Redesigning a helical minibinder against a BLUF domain-containing protein

The site posed a mixed chemical problem: a nonpolar patch that needed greasy side chains against it, bordered by acidic, basic and polar residues that needed partners of their own. The target was a BLUF domain-containing protein from Alphaproteobacteria; BLUF domains are flavin-binding sensors of blue light. The binder was a 72-residue minibinder of three helices. No experiment has checked any of what follows: the structures and the outcomes alike are model predictions.

Target sequence: MTITRLSYRSRINFSDMTLSFDEEVNRLLAVARRNNARDGLTGALLLAGHTFFQVLEGECGAVESAYARIVDDTRHIGCQIIDRRDDTARLLPGMPMFFADALDSHDGVLSNLYIPICQAPDLASYDDLASAVIFSAARQARLSSQPRAISA
Starting binder sequence: SEDSEFKIFMKGLRDNIRYFAEPTKKHLEKIERIYGGGGDAEKEIAEFLAEVKEIISDFSDDDKEELFDLIK

A model of the two together, with the target as the first chain:
């Protein structure tokens, strides 16, 4: 089974929005997660200041249709493809849209993963994005599997 | 069913360990560049590898061995 993985960046345009920045991001994520789950897509959205970085993966036609909708969405300006490849497995199985904010408080390890993206977003490579996304998702998966304090 | 997004994701990493190995190796290379080698780089590498070991702590011994072979 071959899947397409598309990575791209865009600048954020919320100038026409009436909600807070965080609320607009959450609304965008909710729609993306529904659409991706419907269309058999998995992926991630990484926020770095005023830039969205995204990974989408799945059947080629579905990936291309989703990207075309992003290009036409006024909330995304100047979409630029970073990388497009075919692969035999998903990078982000089970995740319609994993989300991370590079500027949130992170421990030192995650902060180092975000440095290339935050310091030079126009030069960020697929390797930079994949590292940040994979380690952020793996770290969060580990935290979600840890027992919380025992309710007593 | 007990499957969650994160559970499916982690199974995917175990089934395709190269997807974890490749970014791990790339980040080790970046640490060397950022810190210029020497003691500062060694400290950062040790901290990063401790995180890697934590993330994979419940992987099989075979998967752990494959990961460390791929990143050296």

On the target, L92, M95, I134, F135, A137 and A138 formed the nonpolar patch. D87, D127 and D128 brought negative charge to its edge, and R139 and R142 positive charge. In the starting binder, F9, F20 and I55 faced the patch, R18, K26 and K30 met the acids, and E51 and E54 met the arginines. Each mutant was built on the incumbent, the best design so far, and replaced it only if predicted to be better.

Introducing H27R was predicted to leave binding to the target intact, so the incumbent stayed. H27, on helix 2, had rested against target residues N112 and L113. R27 kept the L113 contact and added a side-chain hydrogen bond to the backbone of N112. Elsewhere, binder Y19 gained a hydrogen bond to T88 while F48 lost V109, so the gains may simply have been offset.

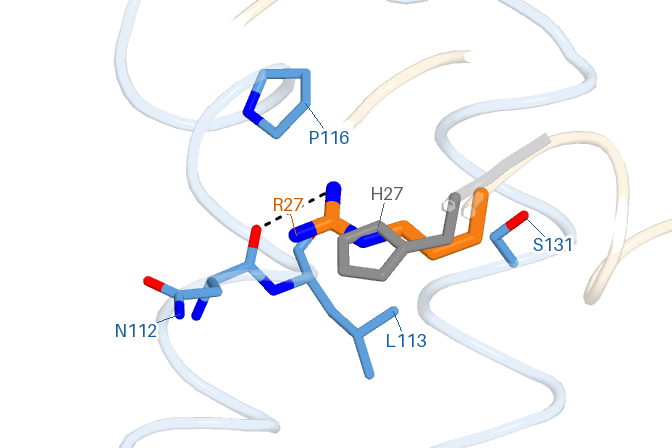
Close-up of H27R, with the old side chain in gray, the new one in orange and target residues N112, L113, P116 and S131 in blue. Each close-up shows one of several predicted models, with close polar atoms joined by dashes; the discussion ignores those that don't recur across predictions.

The likely effect of F6V, L13I, F48I and E51R together was that binding got much weaker, by prediction, and the set was dropped. On helix 1, F6 had covered target residues M95, Q140, A141 and S144; V6 reached only A141. L13I changed little, with slight contact to A138 before and after, and I48 kept F48's contacts with V109 and F135. On helix 3, E51 had paired with R139, whereas R51 set positive charge beside positive charge, a probable liability. Binder F20 also lost I134 and F135. The mutations were not separated, so none can be blamed alone.

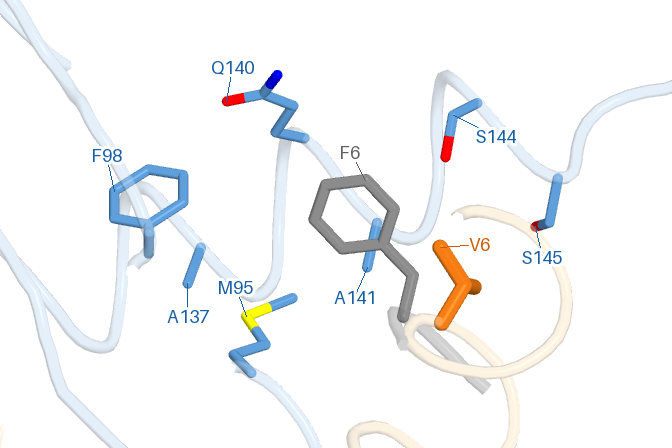
Close-up of F6V beside target residues M95, Q140, A141 and S144.

The E54K change was neutral for binding, according to the model, and the incumbent stood. E54, on helix 3, had lain against target R142 and formed a salt bridge with it. K54 gave up that pairing and kept only marginal contact. The loss of an opposite-charge pair would usually be expected to cost something; perhaps this one contributed little.

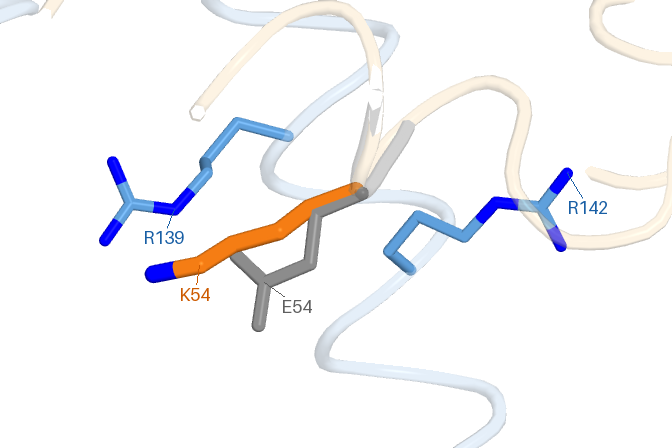
Close-up of E54K beside target residues R139 and R142.

Predicted binding of the target by this binder after F6E, Y19W, K26M and E47I deteriorated, and the incumbent was kept. E6 touched only A141 and S144 of the four residues F6 had covered. On helix 2, Y19 had hydrogen-bonded to D87 and to the backbone of A89 while resting on D87, A89 and L91; W19 kept contact with D87 and A89 but lost both hydrogen bonds and L91. M26 still lay against D127, without K26's salt bridge. Position 47 touched V109 only lightly either way. Losing polar partners at 19 and 26 may have contributed, but the set does not show which mutation mattered.

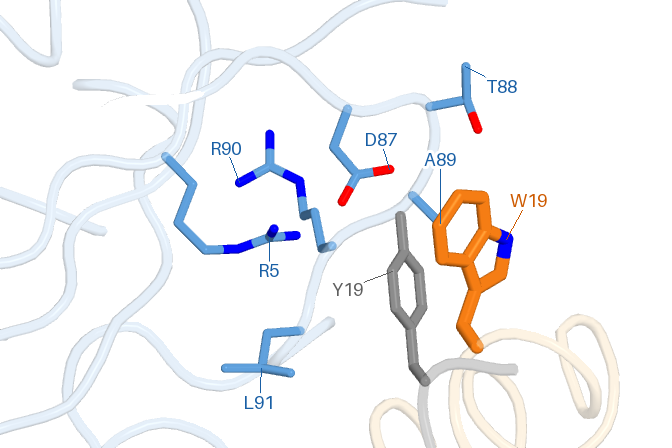
Close-up of Y19W beside target residues D87, T88, A89 and L91.

The I55D variant — drop; predicted to bind the target far worse. I55, on helix 3, had sat against F135 and A138 in the nonpolar patch. With D55 the model gave no reliable placement, so no new contacts can be read. The likeliest reason is that a charged side chain is a poor substitute for a greasy one against such neighbors. The incumbent stayed.

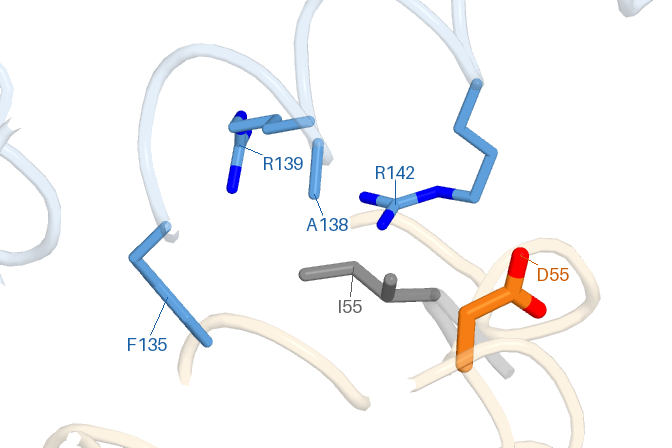
Close-up of I55D beside target residues F135, A138, R139 and R142.

Put simply, F6Q, Y19K, T24S and E54D together made this binder stick to the target less tightly, in the model's estimate, and they were not carried forward. Q6 held A141 and hydrogen-bonded to S144 but lost M95 and Q140. K19 formed a salt bridge with D87, yet it sat near the target's positively charged R5 and no longer covered A89 or L91. S24 had only slight contact with F135, which T24 had rested against. D54 kept the salt bridge to R142 and added one to R139. The new polar contacts perhaps did not repay the lost nonpolar ones, though the mutations were never tested apart.

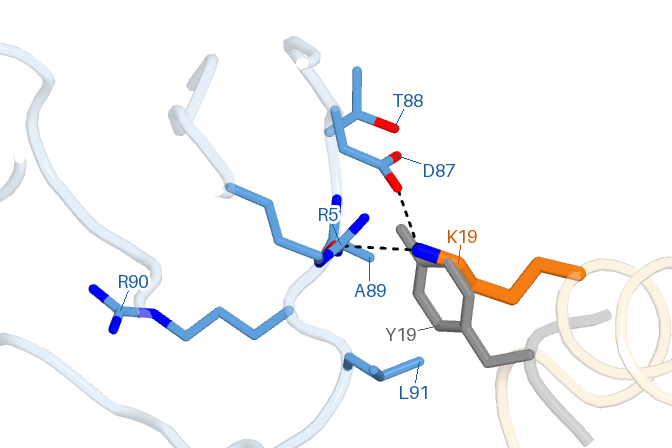
Close-up of Y19K beside target residues R5, D87, A89 and L91.

Introducing E5D, F20Y, P23G and H27K was predicted to lower binding to the target severely, and the incumbent stayed. E5 had touched G94 and P96, F20 had rested on I134 and F135, P23 had covered S131 and I134 while its backbone hydrogen-bonded to S131, and H27 had met N112 and L113. None of the replacements could be placed reliably, so the contacts cannot explain the fall. Glycine tends to loosen helices and offers no side chain to bury, which makes P23G one plausible contributor among four.

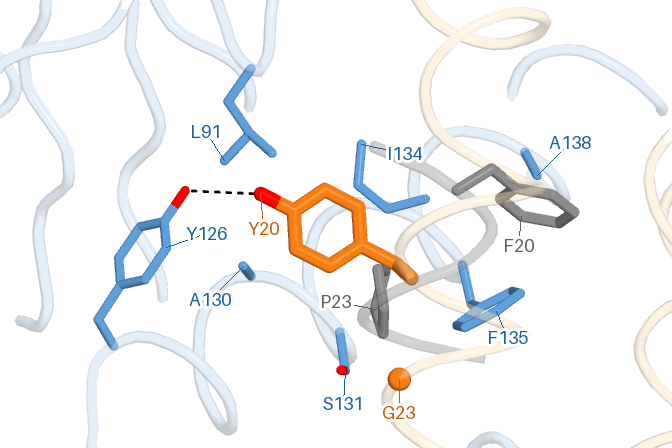
Close-up of F20Y and P23G beside target residues S131, I134 and F135.

The likely effect of F9Y was that binding got weaker, as modelled, so F9 was retained. F9, on helix 1, had been buried against L92, M95, I134, A137 and A138, with a backbone-to-backbone hydrogen bond to P93. Y9 kept most of the nonpolar contacts, and its side chain hydrogen-bonded to the backbone of I134, but the backbone bond to P93 was gone. Adding a polar hydroxyl among nonpolar neighbors probably cost more than its new hydrogen bond returned.

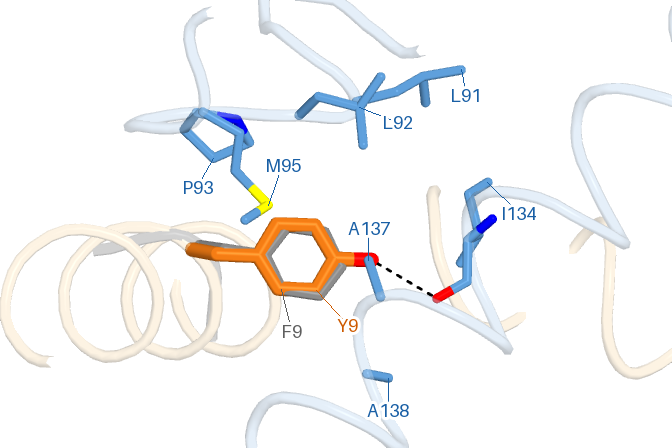
Close-up of F9Y beside target residues L92, P93, M95, I134, A137 and A138.

The F6R, F20S, K30M and E51M change hurt binding, by prediction, and the incumbent held. R6 kept A141 and S144 but not M95 or Q140. S20 made only slight contact with I134 and F135, where F20 had lain. M30 still met P116 but lost K30's salt bridge with D128, and M51 gave up the one with R139 while gaining contact with F135. Shrinking F20 to a small polar serine probably left the patch less well covered, though the other three mutations may share the blame.

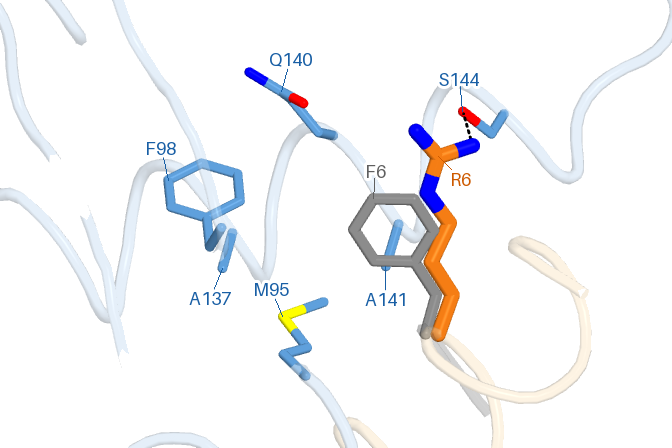
Close-up of F6R beside target residues M95, Q140, A141 and S144.

Predicted binding of the target by this binder after E5A remained comparable, and the incumbent was unchanged. E5, near the start of helix 1, had rested against G94 and P96. The shorter A5 made only faint contact with P93, G94 and M95. E5 had no charged partner on the target, which may be why its removal cost so little.

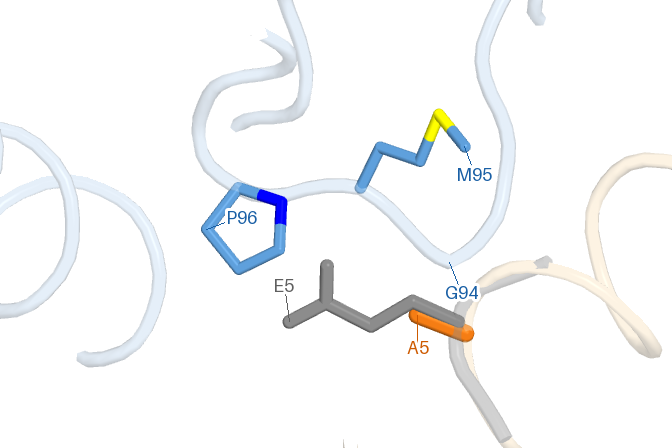
Close-up of E5A beside target residues G94, M95 and P96.

The I8S, E51V, E54D and I55L variant — no gain, no loss, in the model's ranking; the incumbent stayed. S8 only grazed P93 and G94, which I8 had covered. V51 swapped the R139 salt bridge for contact with V109 and L110. D54 kept its salt bridge with R142, and L55 stayed on F135 and A138 while also reaching R139. Elsewhere K30 lost P116 and D128, and E44 lost its hydrogen bond to N112. L55 was a like-for-like nonpolar swap, but the contacts do not settle why the whole set came out even.

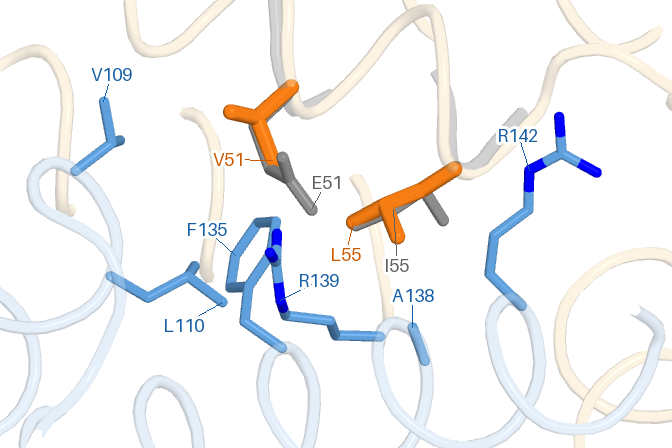
Close-up of I55L and E51V beside target residues V109, L110, F135, A138 and R139.

Put simply, F9Y, F20H, K26E and K30R made this binder stick to the target far less tightly, the model predicted, and the set was discarded. F9 and F20 had covered the nonpolar patch, while K26 and K30 had paired with D127 and D128. No replacement was placed reliably. E26 would bring negative charge toward an acidic stretch, a likely handicap, but its share cannot be separated from the rest.

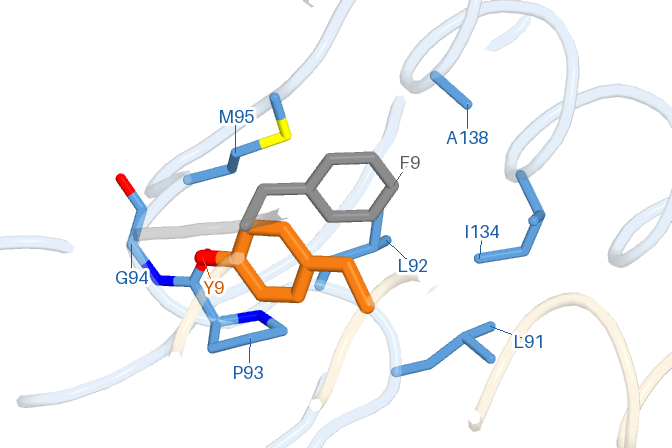
Close-up of F9Y, with the variant laid onto the earlier design's pose, beside target residues L92, P93, M95, I134 and A138.

Introducing Y19V was predicted to raise binding to the target, and this mutant became the incumbent. Y19 had hydrogen-bonded to D87 and to the backbone of A89. V19 gave up both bonds and the D87 contact but still rested against A89 and L91. Nearby, F9 gained P93, L13 gained I134 and N16 gained A89, while I8 lost P93 and F48 lost V109. A compact, nonpolar side chain seems to suit A89 and L91, with no polar group to satisfy.

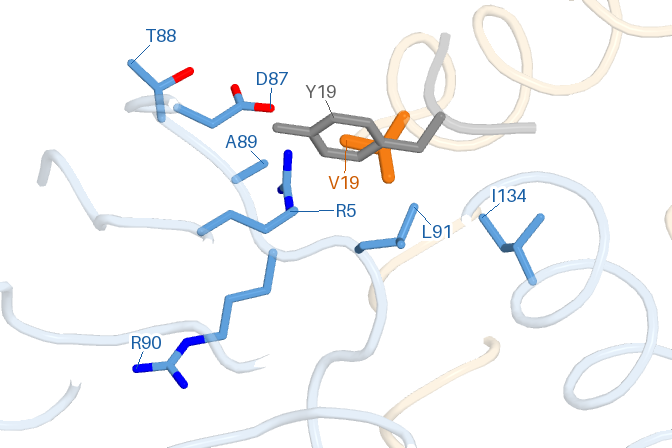
Close-up of Y19V beside target residues D87, T88, A89, L91 and I134.

The likely effect of E5N, now tried on the V19 design, was that binding got neither stronger nor weaker, as predicted, and the incumbent stayed. N5 kept E5's contact with G94 but lost P96, and F6 lost S144. As the exchange removed a charge with no partner on the target, little change is unsurprising.

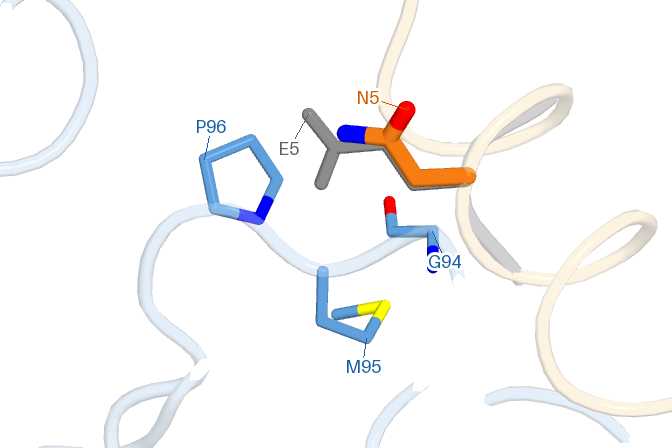
Close-up of E5N beside target residues G94, M95 and P96.

The F6D, P23V, H27R and F48L change helped binding, by prediction, and all four mutations were carried forward with V19. D6 traded F6's broad nonpolar cover for hydrogen bonds to Q140 and S144, keeping A141. V23 lost P23's backbone hydrogen bond to S131 but rested on A130, S131 and I134. R27 hydrogen-bonded to the backbone of N112 and kept L113, while L48 held F48's contact with F135. Elsewhere, R18 added a hydrogen bond to T88. Matching D6 to polar neighbors may have helped, but the gain belongs to the set.

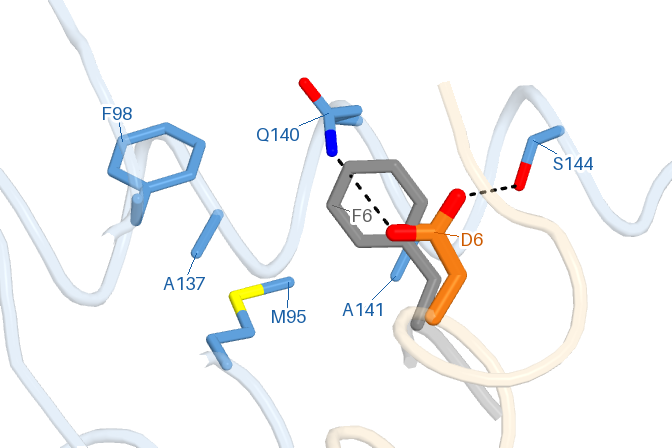
Close-up of F6D beside target residues M95, Q140, A141 and S144.

Predicted binding of the target by this binder after S57A remained comparable, and the incumbent was kept. S57, in a loop, had only slight contact with R142, and A57 had no steady contact with the target. With so little at stake there, an even result fits.

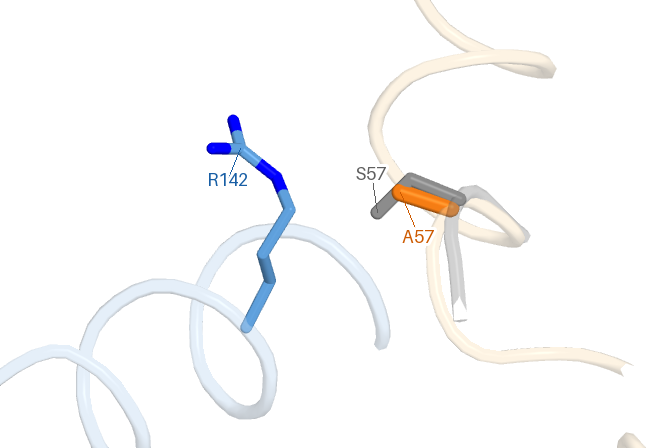
Close-up of S57A beside target residue R142.

The best design overall was therefore the incumbent carrying F6D, Y19V, P23V, H27R and F48L, predicted to bind far better than the start.

Final binder sequence: SEDSEDKIFMKGLRDNIRVFAEVTKKRLEKIERIYGGGGDAEKEIAELLAEVKEIISDFSDDDKEELFDLIK

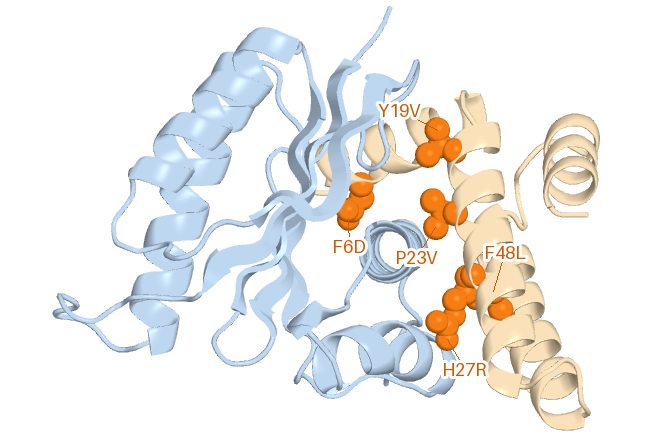
The whole final complex, with the target in pale blue, the binder in pale orange and the side chains that differ from the start as orange spheres.

The predictions favor a binder that keeps its nonpolar core against L92, M95, I134, F135 and A138. Position 9 wants phenylalanine: the added hydroxyl of tyrosine was costly even alone. Position 55 wants a greasy side chain; aspartate alone was severely damaging, while leucine was tolerated within a neutral set. Position 20 probably wants phenylalanine too, since tyrosine, serine and histidine appeared only in losing sets. Position 19 favors compact valine over tyrosine, and the tryptophan and lysine sets both lost.

Other lessons are less certain. Aspartate at 6, valine at 23 and leucine at 48 arrived together in a winning set, so their separate worth is unknown; glutamate at 6 sat in a losing one, so acidity there is no guarantee. Arginine at 27 was neutral alone. Lysines at 26 and 30 face target acids and are best left alone, as every set that changed them lost. Positions 5 and 57 tolerated small changes, and the salt bridge from position 54 to R142 proved dispensable when tested singly. What to avoid most clearly is placing charge or needless polarity against the nonpolar patch.